Student: What is the target, and where does the binder sit on it?

Tutor: It is the lysosomal thioesterase PPT2-A from jawed vertebrates, and the binder, a nanobody, sits on a patch of helices and loops. All structures and binding effects here are evaluated by computer, with nothing measured.

Student: I have both sequences, numbered sequentially along each chain rather than by an antibody scheme.

Target: MEVSVIGAFIWTAMLSSVVGYRPVIIVHGILDGPRQFEILAKYINESHPGTNVTTFALYDYIASLKPLWQQVEDYRQAISSIMQSADGVHLICFSQGGLICRGVLATLPTHNVHSLIFLASPLAGQYGDSYYLRYFFPKFIKTRLYHICYTAWGQKISVCNYWNDPHQRERYLQSSNYLAPLNGEIEHVNLTGKRKKDSYL

Starting nanobody: QVQLVESGGGLVQAGGSLRLSCAASGFTVRNYYMAWYRQAPGKEREWVAAIIPRGGSTKYADSVKGRFTISRDNAKNTVYLQMNSLKPEDTAVYYCYVVYQGPYWGQGTQVTVSA

Predicted starting complex, target first:
């Protein structure tokens, strides 16, 4: 009876250790940083005490404008390190961070993501104006941003990596080095590069 | 159907060179993230190098930077890994990898670097 109570306590303590809360990884958006998620991290810890919540300063604020494949390389390494030390992780990916998370998962051979949450992420692409675009791109640029984004130079800017102008589909498909490849949008023809045209005979 | 076929592995002395080839079919290599990974015995598969879609910007793991060069030949639909100044630590199975609507791996090619 006393041994059973001690055994139950040890088993309960061991079970609590085994089923403790998975780490939470937060990937911030464009022109943002880890500080914006301090309240969310605090709420997670109030609801699930002892949860490891990680945010990154890898590509915060102005650094968030760097090419997305560059950001993915560094985020992949940092996120993979956490995954290797845990039995599953939760990813919360905000805005541009959602595109980074997609790239990270696409470039990992395996991963142990238990939950993946996208918050306001432009997974099909960004078009039009927004608060942060007005900060970097003055008035009347939204219909002309394709001139910048759909160039080799423009693809070195993160927002251009997922800019998707519905009026410029051909230029998007020709120039995108992140979103179009990642979404599998480029190849809709025979992969030998030819379509059969026998129907014209 | 997507296929990746690696070739060019073998036995080489330390300080030597090899060029690995990854012949691709089912997609156009220019348009997708292509990478080389390697796996030494008893270790996790690790990223070695990548080539970015379209522009061809290249990225390398720190352990191979300056020694290895990834490139592609769009006409042959083939990605290469030129490995120079090889070390015994480079001994591994090398895998070609593409991000195309999902992950695809080649069969791997063995590289063995003798002291």
């Amino acid at each position: 009876m006393e041994v059973s109570v001690i055994g139950a306590f040890i088993w309960t303590a061991m079970l609590s250790s085994v089923v403790g809360y998975r780490p939470v990884i937060i990937v911030h958006g464009i022109l943002d940083g880890p500080r914006q998620f301090e309240i969310l991290a605090k709420y997670i810890n109030e609801s699930h005490p002892g949860t490891n919540v990680t945010t990154f300063a890898l590509y915060d604020y102005i650094a968030s404008l760097k090419p997305l494949w560059q950001q993915v390389e560094d985020y992949r390494q940092a996120i993979s390190s956490i995954m290797q030390s845990a039995d599953g992780v939760h990813l919360i990916c905000f805005s541009q961070g959602g595109l980074i998370c997609r790239g990270v998962l696409a470039t990992l051979p395996t991963h142990n993501v238990h939950s993946l949450i996208f918050l306001a992420s432009p997974l099909a692409g960004q078009y039009g104006d927004s608060y942060y675009l007005r900060y970097f791109f003055p008035k009347f640029i939204k219909t002309r941003l394709y001139h910048i984004c759909y160039t080799a130079w423009g693809q070195k800017i993160s927002v251009c990596n997922y800019w998707n102008d519905p009026h410029q589909r051909e230029r998007y498909l020709q120039s995108s080095n992140y979103l179009a490849p990642l979404n599998g949008e480029i190849e809709h023809v025979n992969l030998t590069g030819k379509r059969k045209k026998d129907s014209y005979l | 159907q997507v296929q990746l076929v690696e070739s060019g592995g073998g036995l080489v002395q330390a300080g030597g060179s090899l060029r690995l080839s990854c012949a691709a079919s089912g997609f156009t290599v220019r348009n997708y993230y292509m990478a080389w990974y390697r796996q030494a015995p008893g270790k996790e598969r690790e990223w070695v190098a990548a080539i970015i879609p379209r522009g061809g910007s290249t990225k390398y793991a720190d352990s191979v930077k300056g020694r290895f060069t990834i490139s592609r030949d769009n006409a042959k639909n083939t990605v290469y890994l030129q490995m120079n100044s090889l070390k015994p630590e480079d001994t591994a199975v090398y895998y070609c990898y593409v991000v195309y609507q999902g992950p695809y791996w080649g069969q791997g090619t063995q590289v063995t670097v003798s002291a």

Which parts meet?

Tutor: The binder's CDR1 and CDR2 loops gather around target Trp69 and Pro181, CDR3 reaches target Ala106, Gly184 and Glu187, and the framework rests against target Glu73, Arg76 and Pro109. Each round makes swaps in the parent sequence, meaning the best nanobody so far, and is judged against it.

Student: Do N31D, Y32H and Y97F make it a weaker binder?

Tutor: Yes, much weaker in the prediction, with no reliable placement on the target. In the parent's CDR1, Asn31 touches target Ile186 and Tyr32 lies against target Pro181 and Glu187, while Tyr97 in CDR3 hydrogen-bonds to the target's Ala106 backbone. A new negative charge near Glu187 may be unwelcome, but the three effects cannot be separated.

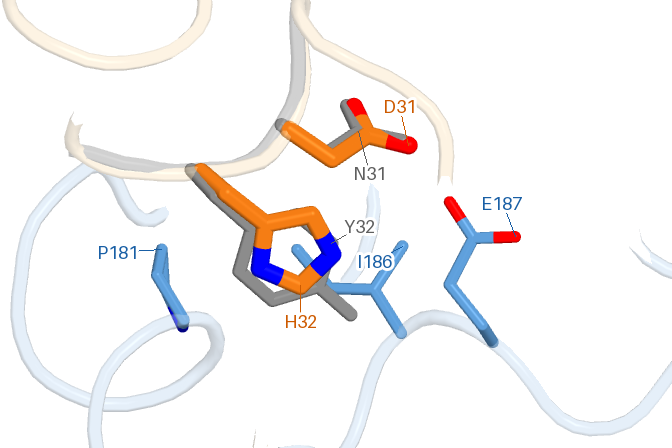
Y32H and N31D overlaid on the parent's pose near target Pro181, Ile186 and Glu187, with old side chains gray, new ones orange and target residues blue. These views use one predicted model apiece and draw its polar contacts as dashes; the description keeps to bonds found in a majority of the models.

Student: How do I52T, R54S and V99I affect binding strength?

Tutor: Predicted strength falls sharply, and the docking becomes uncertain. The parent's Ile52 rests on target Trp69, Arg54 hydrogen-bonds to the backbone of target Leu173, Gln174 and Ser176, and Val99 meets target Ala106. Threonine offers the tryptophan less hydrophobic surface, which could contribute.

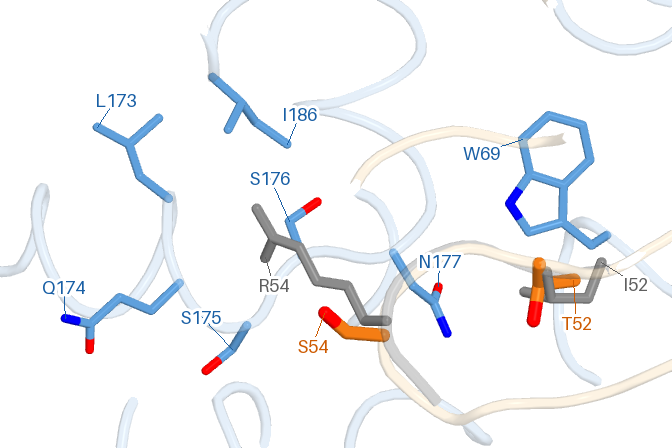
R54S and I52T overlaid on the parent's pose near target Trp69 and Leu173 through Asn177.

Student: Do Y33E, P53V and Y100D undermine what the parent does well?

Tutor: Yes, severely: no dependable complex is predicted. Binder Tyr33 and Pro53 both lean on target Trp69, and binder Tyr100 on target Glu187. Trading aromatic rings for acids probably costs packing and invites repulsion from the target's glutamates.

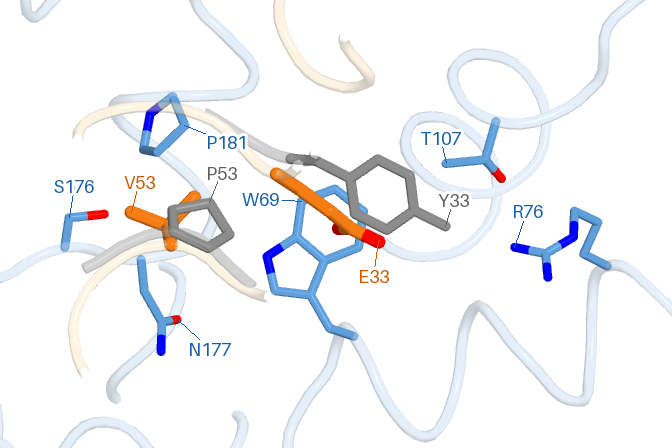
Y33E and P53V overlaid on the parent's pose near target Trp69, Thr107 and Pro181.

Student: Do I52L, Q101R and P103L weaken binding?

Tutor: Yes, greatly, in a prediction that settles on no pose. Besides the contact of binder Ile52 with target Trp69, they put at stake a hydrogen bond from binder Gln101 to the target's Gly184 backbone. Binder Pro103 has no consistent contact, though it may shape CDR3.

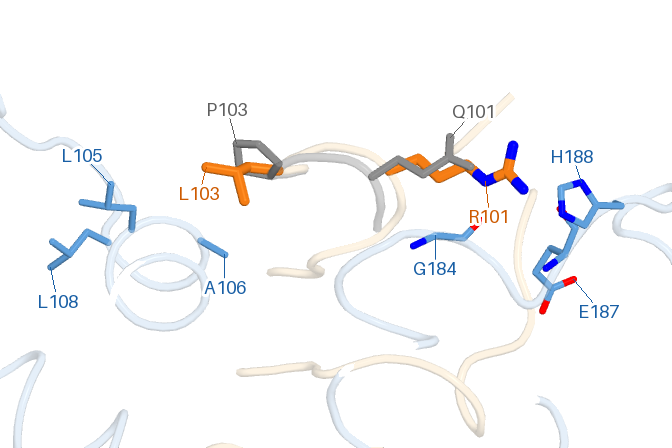
Q101R and P103L overlaid on the parent's pose near target Ala106, Gly184 and Glu187.

Student: What is the impact of Y97F with Y100F?

Tutor: Predicted binding strength increases, and this becomes the parent sequence. Both CDR3 swaps remove a hydroxyl and keep the ring. Binder residue 97 gives up its hydrogen bond to target Ala106 and settles against target Thr107, while Phe100 still meets target Glu187. Burying a plain ring may be cheaper here than burying a hydroxyl, though the credit belongs to the pair.

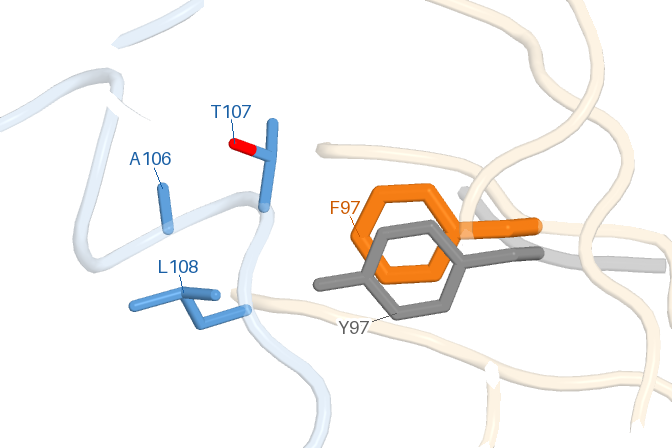
Y97F beside target Ala106, Thr107 and Leu108.

Student: Do Y33E, R54P and F100L undermine this parent?

Tutor: Yes, predicted binding is far poorer, with no trustworthy pose. The binder loses the Tyr33 ring against target Trp69 and Thr107, the Phe100 ring against target Glu187, and the hydrogen-bonding side chain of Arg54. Y33E recurs in a poor variant, which makes it suspect, but again it has company.

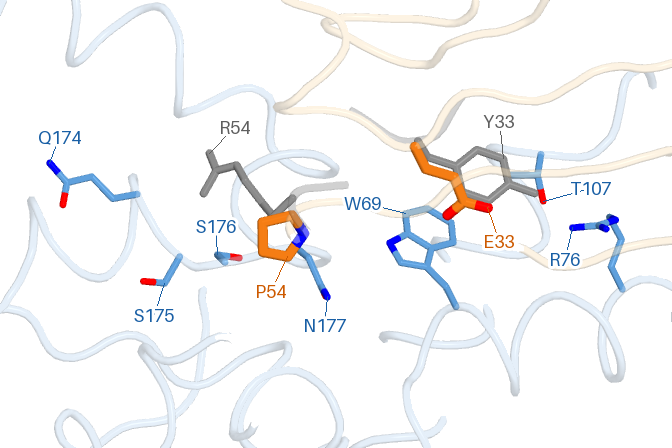
R54P and Y33E overlaid on the parent's pose near target Trp69, Thr107 and Asn177.

Student: Do F97Y, F100Y and Q101R give a weaker binder?

Tutor: Yes, a far weaker one is expected, and its placement is unresolved. Restoring both tyrosines leaves the starting nanobody with only Q101R. Since the start does dock, arginine alone seems enough to unsettle it, perhaps being too long to copy glutamine's bond to the target's Gly184 backbone.

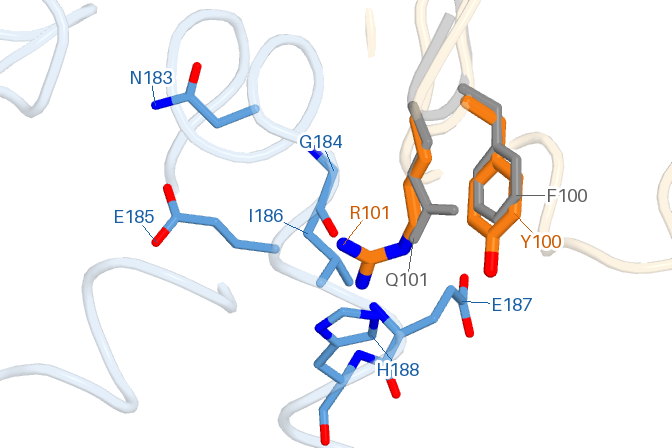
Q101R and F100Y overlaid on the parent's pose near target Gly184, Ile186 and Glu187.

Student: What do I52F, R54G and F97Y do to binding strength?

Tutor: Computed strength drops steeply, leaving no credible docking. Phenylalanine at binder position 52 may crowd target Trp69, glycine removes the Arg54 side-chain bonds and loosens CDR2, and Tyr97 returns a hydroxyl to the ring lying on target Thr107.

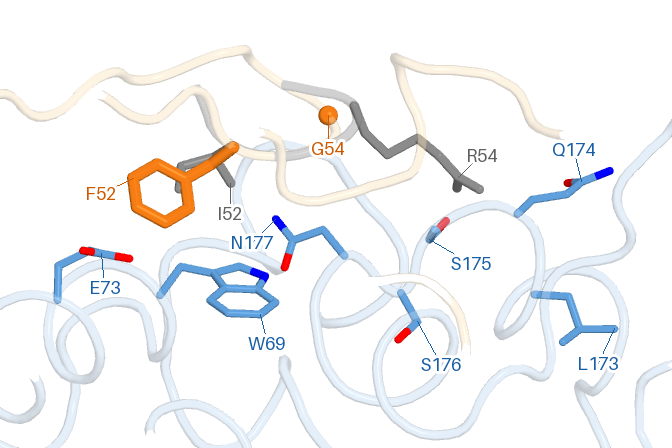
R54G and I52F with target Trp69, Glu73 and Leu173 through Asn177.

Student: Do R30S, I52R and F97Y undermine the parent?

Tutor: Yes, heavily, and the predicted pose is unreliable. Binder Arg30 in CDR1 has no lasting contact to lose. A likelier culprit is I52R, which puts a long, charged chain where a compact hydrophobic one meets target Trp69, although the restored tyrosine may contribute.

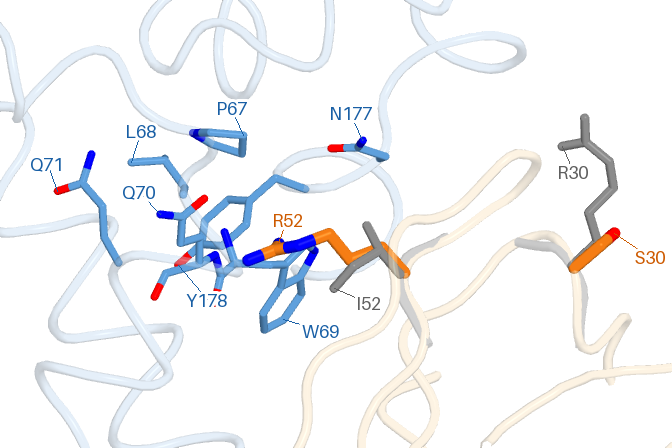
I52R and R30S overlaid on the parent's pose near target Trp69, Gln70 and Asn177.

Student: Does S57T alone weaken the binder?

Tutor: Yes, by a large predicted margin, with no convincing pose. Binder Ser57 in CDR2 makes no regular contact with the target, and threonine adds only a methyl group. The contacts do not explain this result.

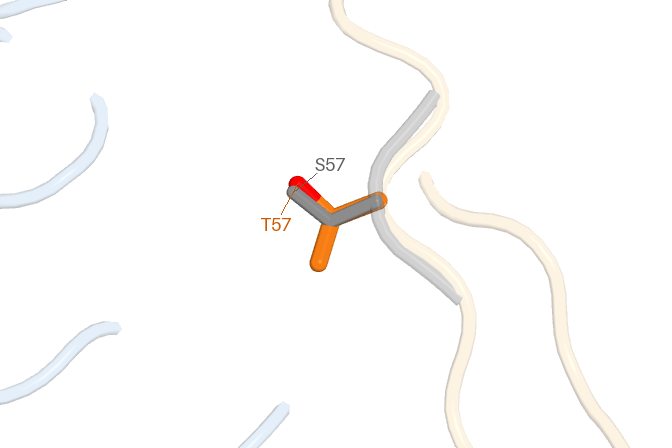
S57T overlaid on the parent's pose, with no target residue near enough to draw.

Student: What is the effect of R30S, I52L and R54S together?

Tutor: Predicted binding strengthens, and all three enter the parent sequence. Binder Leu52 keeps target Trp69 and also reaches Gln70. Ser54 gives up the arginine's backbone bonds and just grazes target Asn177, while Ser30 stays out of contact. The pose shifts: binder Tyr33 gains a hydrogen bond to target Glu73 and binder Tyr32 meets target Ile186, while binder Pro53, Val99 and Gln101 stop packing against target Pro181, Ala106 and Gly184, respectively.

Shortening residue 54 may let the nanobody reseat itself. Each of these swaps has also appeared in a poor variant, so their partners evidently matter.

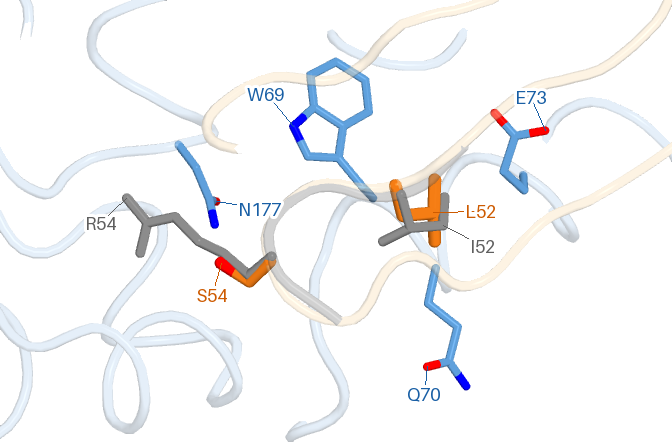
R54S and I52L near target Trp69, Gln70, Glu73 and Asn177, with the old binder overlaid on the new pose.

Student: Do P53Q and G102F undermine that arrangement?

Tutor: Yes, predicted binding suffers greatly and no clear pose remains. Binder Pro53 fits against target Trp69 and Asn177, and binder Gly102 in CDR3 forms a backbone-to-backbone hydrogen bond with target Pro181. Proline's rigidity and glycine's lack of a side chain may both help those close approaches.

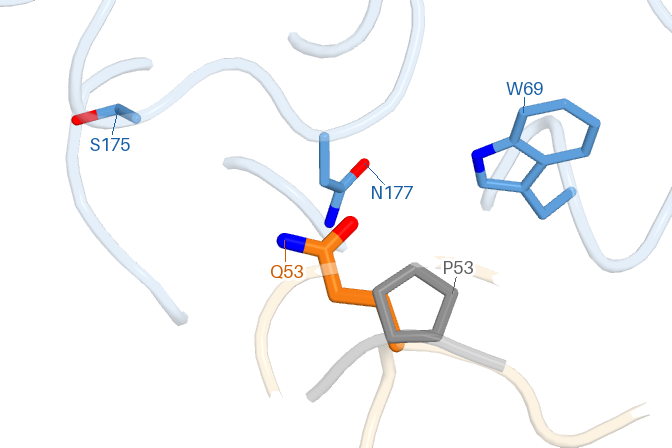
P53Q overlaid on the parent's pose near target Trp69, Ser175 and Asn177.

Student: Do N31M, L52V and F97L make binding weaker?

Tutor: Yes, much weaker by prediction, with the docking in doubt. Binder Asn31 only brushes target Asn177. The other swaps shrink side chains, so Val52 may fall short of target Trp69 and Gln70, and Leu97 may cover target Thr107 less well than a ring.

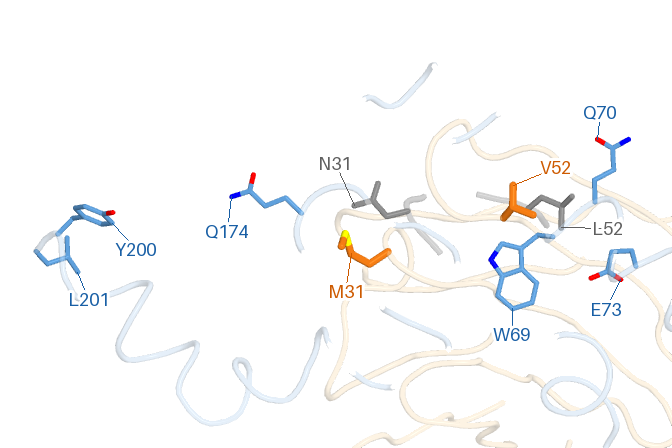
L52V and N31M with target Trp69, Gln70, Glu73 and Gln174.

Student: What is the impact of Q101F?

Tutor: Modelled binding strength decreases sharply. The parent's Gln101 now hydrogen-bonds to the target's Ile186 backbone, which a phenylalanine side chain cannot do. Phe101 instead lies against target Leu173 and Ala180 and makes a backbone bond with target Pro181. The pose moves, separating binder Tyr32 from target Ile186 and binder Phe97 from target Thr107, and breaking binder Tyr33's hydrogen bond to target Arg76. The new contacts apparently cannot repay those losses.

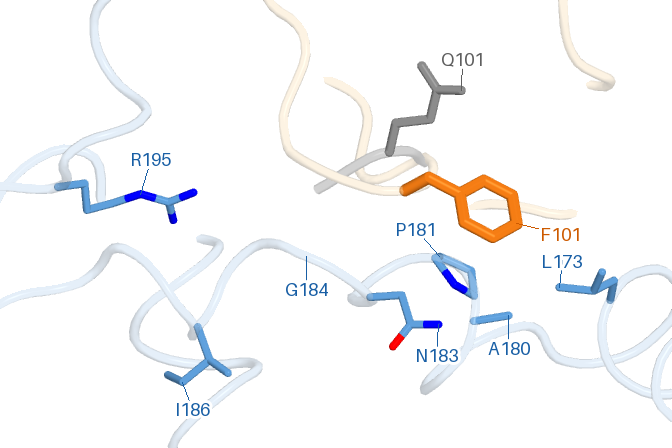
Q101F among target Leu173, Ala180, Pro181 and Ile186.

Student: Do Y33W, L52P and G102N undermine the parent?

Tutor: Yes, the prediction is far worse and gives no firm placement. Tryptophan lacks the hydroxyl that binder Tyr33 can offer target Glu73 and Arg76. Proline may distort CDR2 beside target Trp69, and asparagine may hinder the binder's backbone bond to target Pro181.

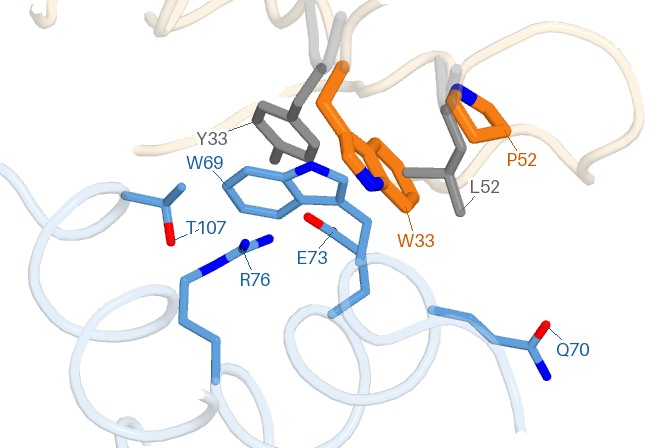
Y33W and L52P overlaid on the parent's pose near target Trp69, Glu73 and Arg76.

Student: Does A50S make it a weaker binder?

Tutor: No, a stronger one is predicted, and the swap is kept. Binder Ala50 in CDR2 scarcely reaches target Glu73, whereas serine hydrogen-bonds to it. Binder Lys59 stops packing on that glutamate and, in this model, forms a salt bridge with target Asp74. The small hydroxyl probably gives the acid a partner without crowding it.

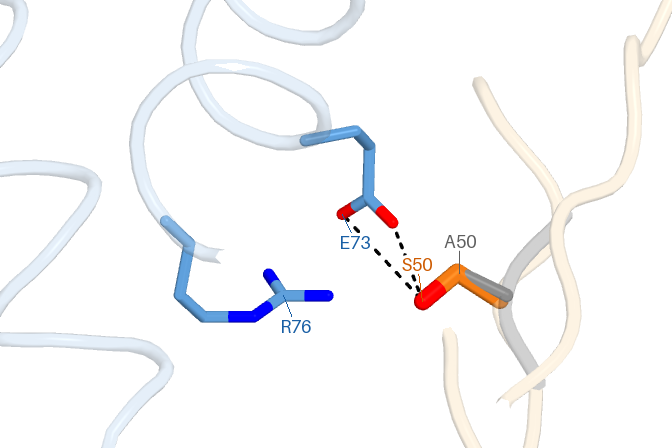
A50S beside target Glu73 and Arg76.

Student: Which design is best overall?

Tutor: That one, carrying R30S, A50S, I52L, R54S, Y97F and Y100F. It is predicted to bind far better than the start, with a confidently modelled interface.

Its sequence: QVQLVESGGGLVQAGGSLRLSCAASGFTVSNYYMAWYRQAPGKEREWVASILPSGGSTKYADSVKGRFTISRDNAKNTVYLQMNSLKPEDTAVYYCFVVFQGPYWGQGTQVTVSA

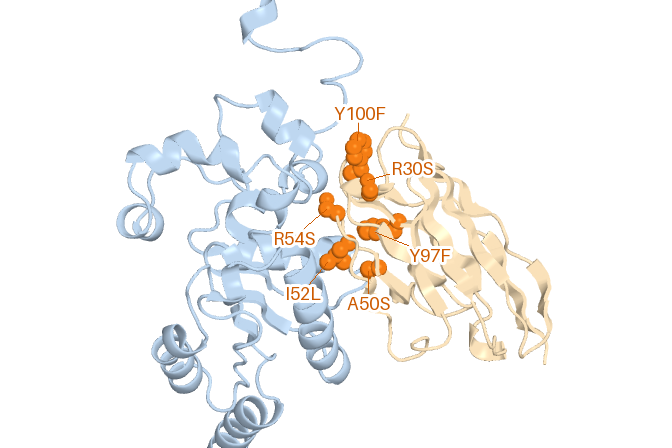
The whole final complex, with the target pale blue, the binder pale orange and side chains that differ from the start as orange spheres.

Student: So what does this target want from a binder?

Tutor: The predictions favor hydrophobic cover for target Trp69, from binder Tyr33, Leu52, Pro53 and Val99, and hydroxyl partners for target Glu73, from binder Tyr33 and Ser50. They favor plain aromatic rings at binder positions 97 and 100, against target Thr107 and Ile186. Binder Gln101 and Gly102 suit the target backbone at Ile186 and Pro181, while framework Tyr37 and Trp105 rest on target Pro109.

They disfavor arginine or phenylalanine at binder position 101 and, for unclear reasons, threonine at 57. More tentatively, since these swaps come in groups, avoid acids in place of the binder's interface aromatics, and bulky, charged or shortened side chains at its position 52.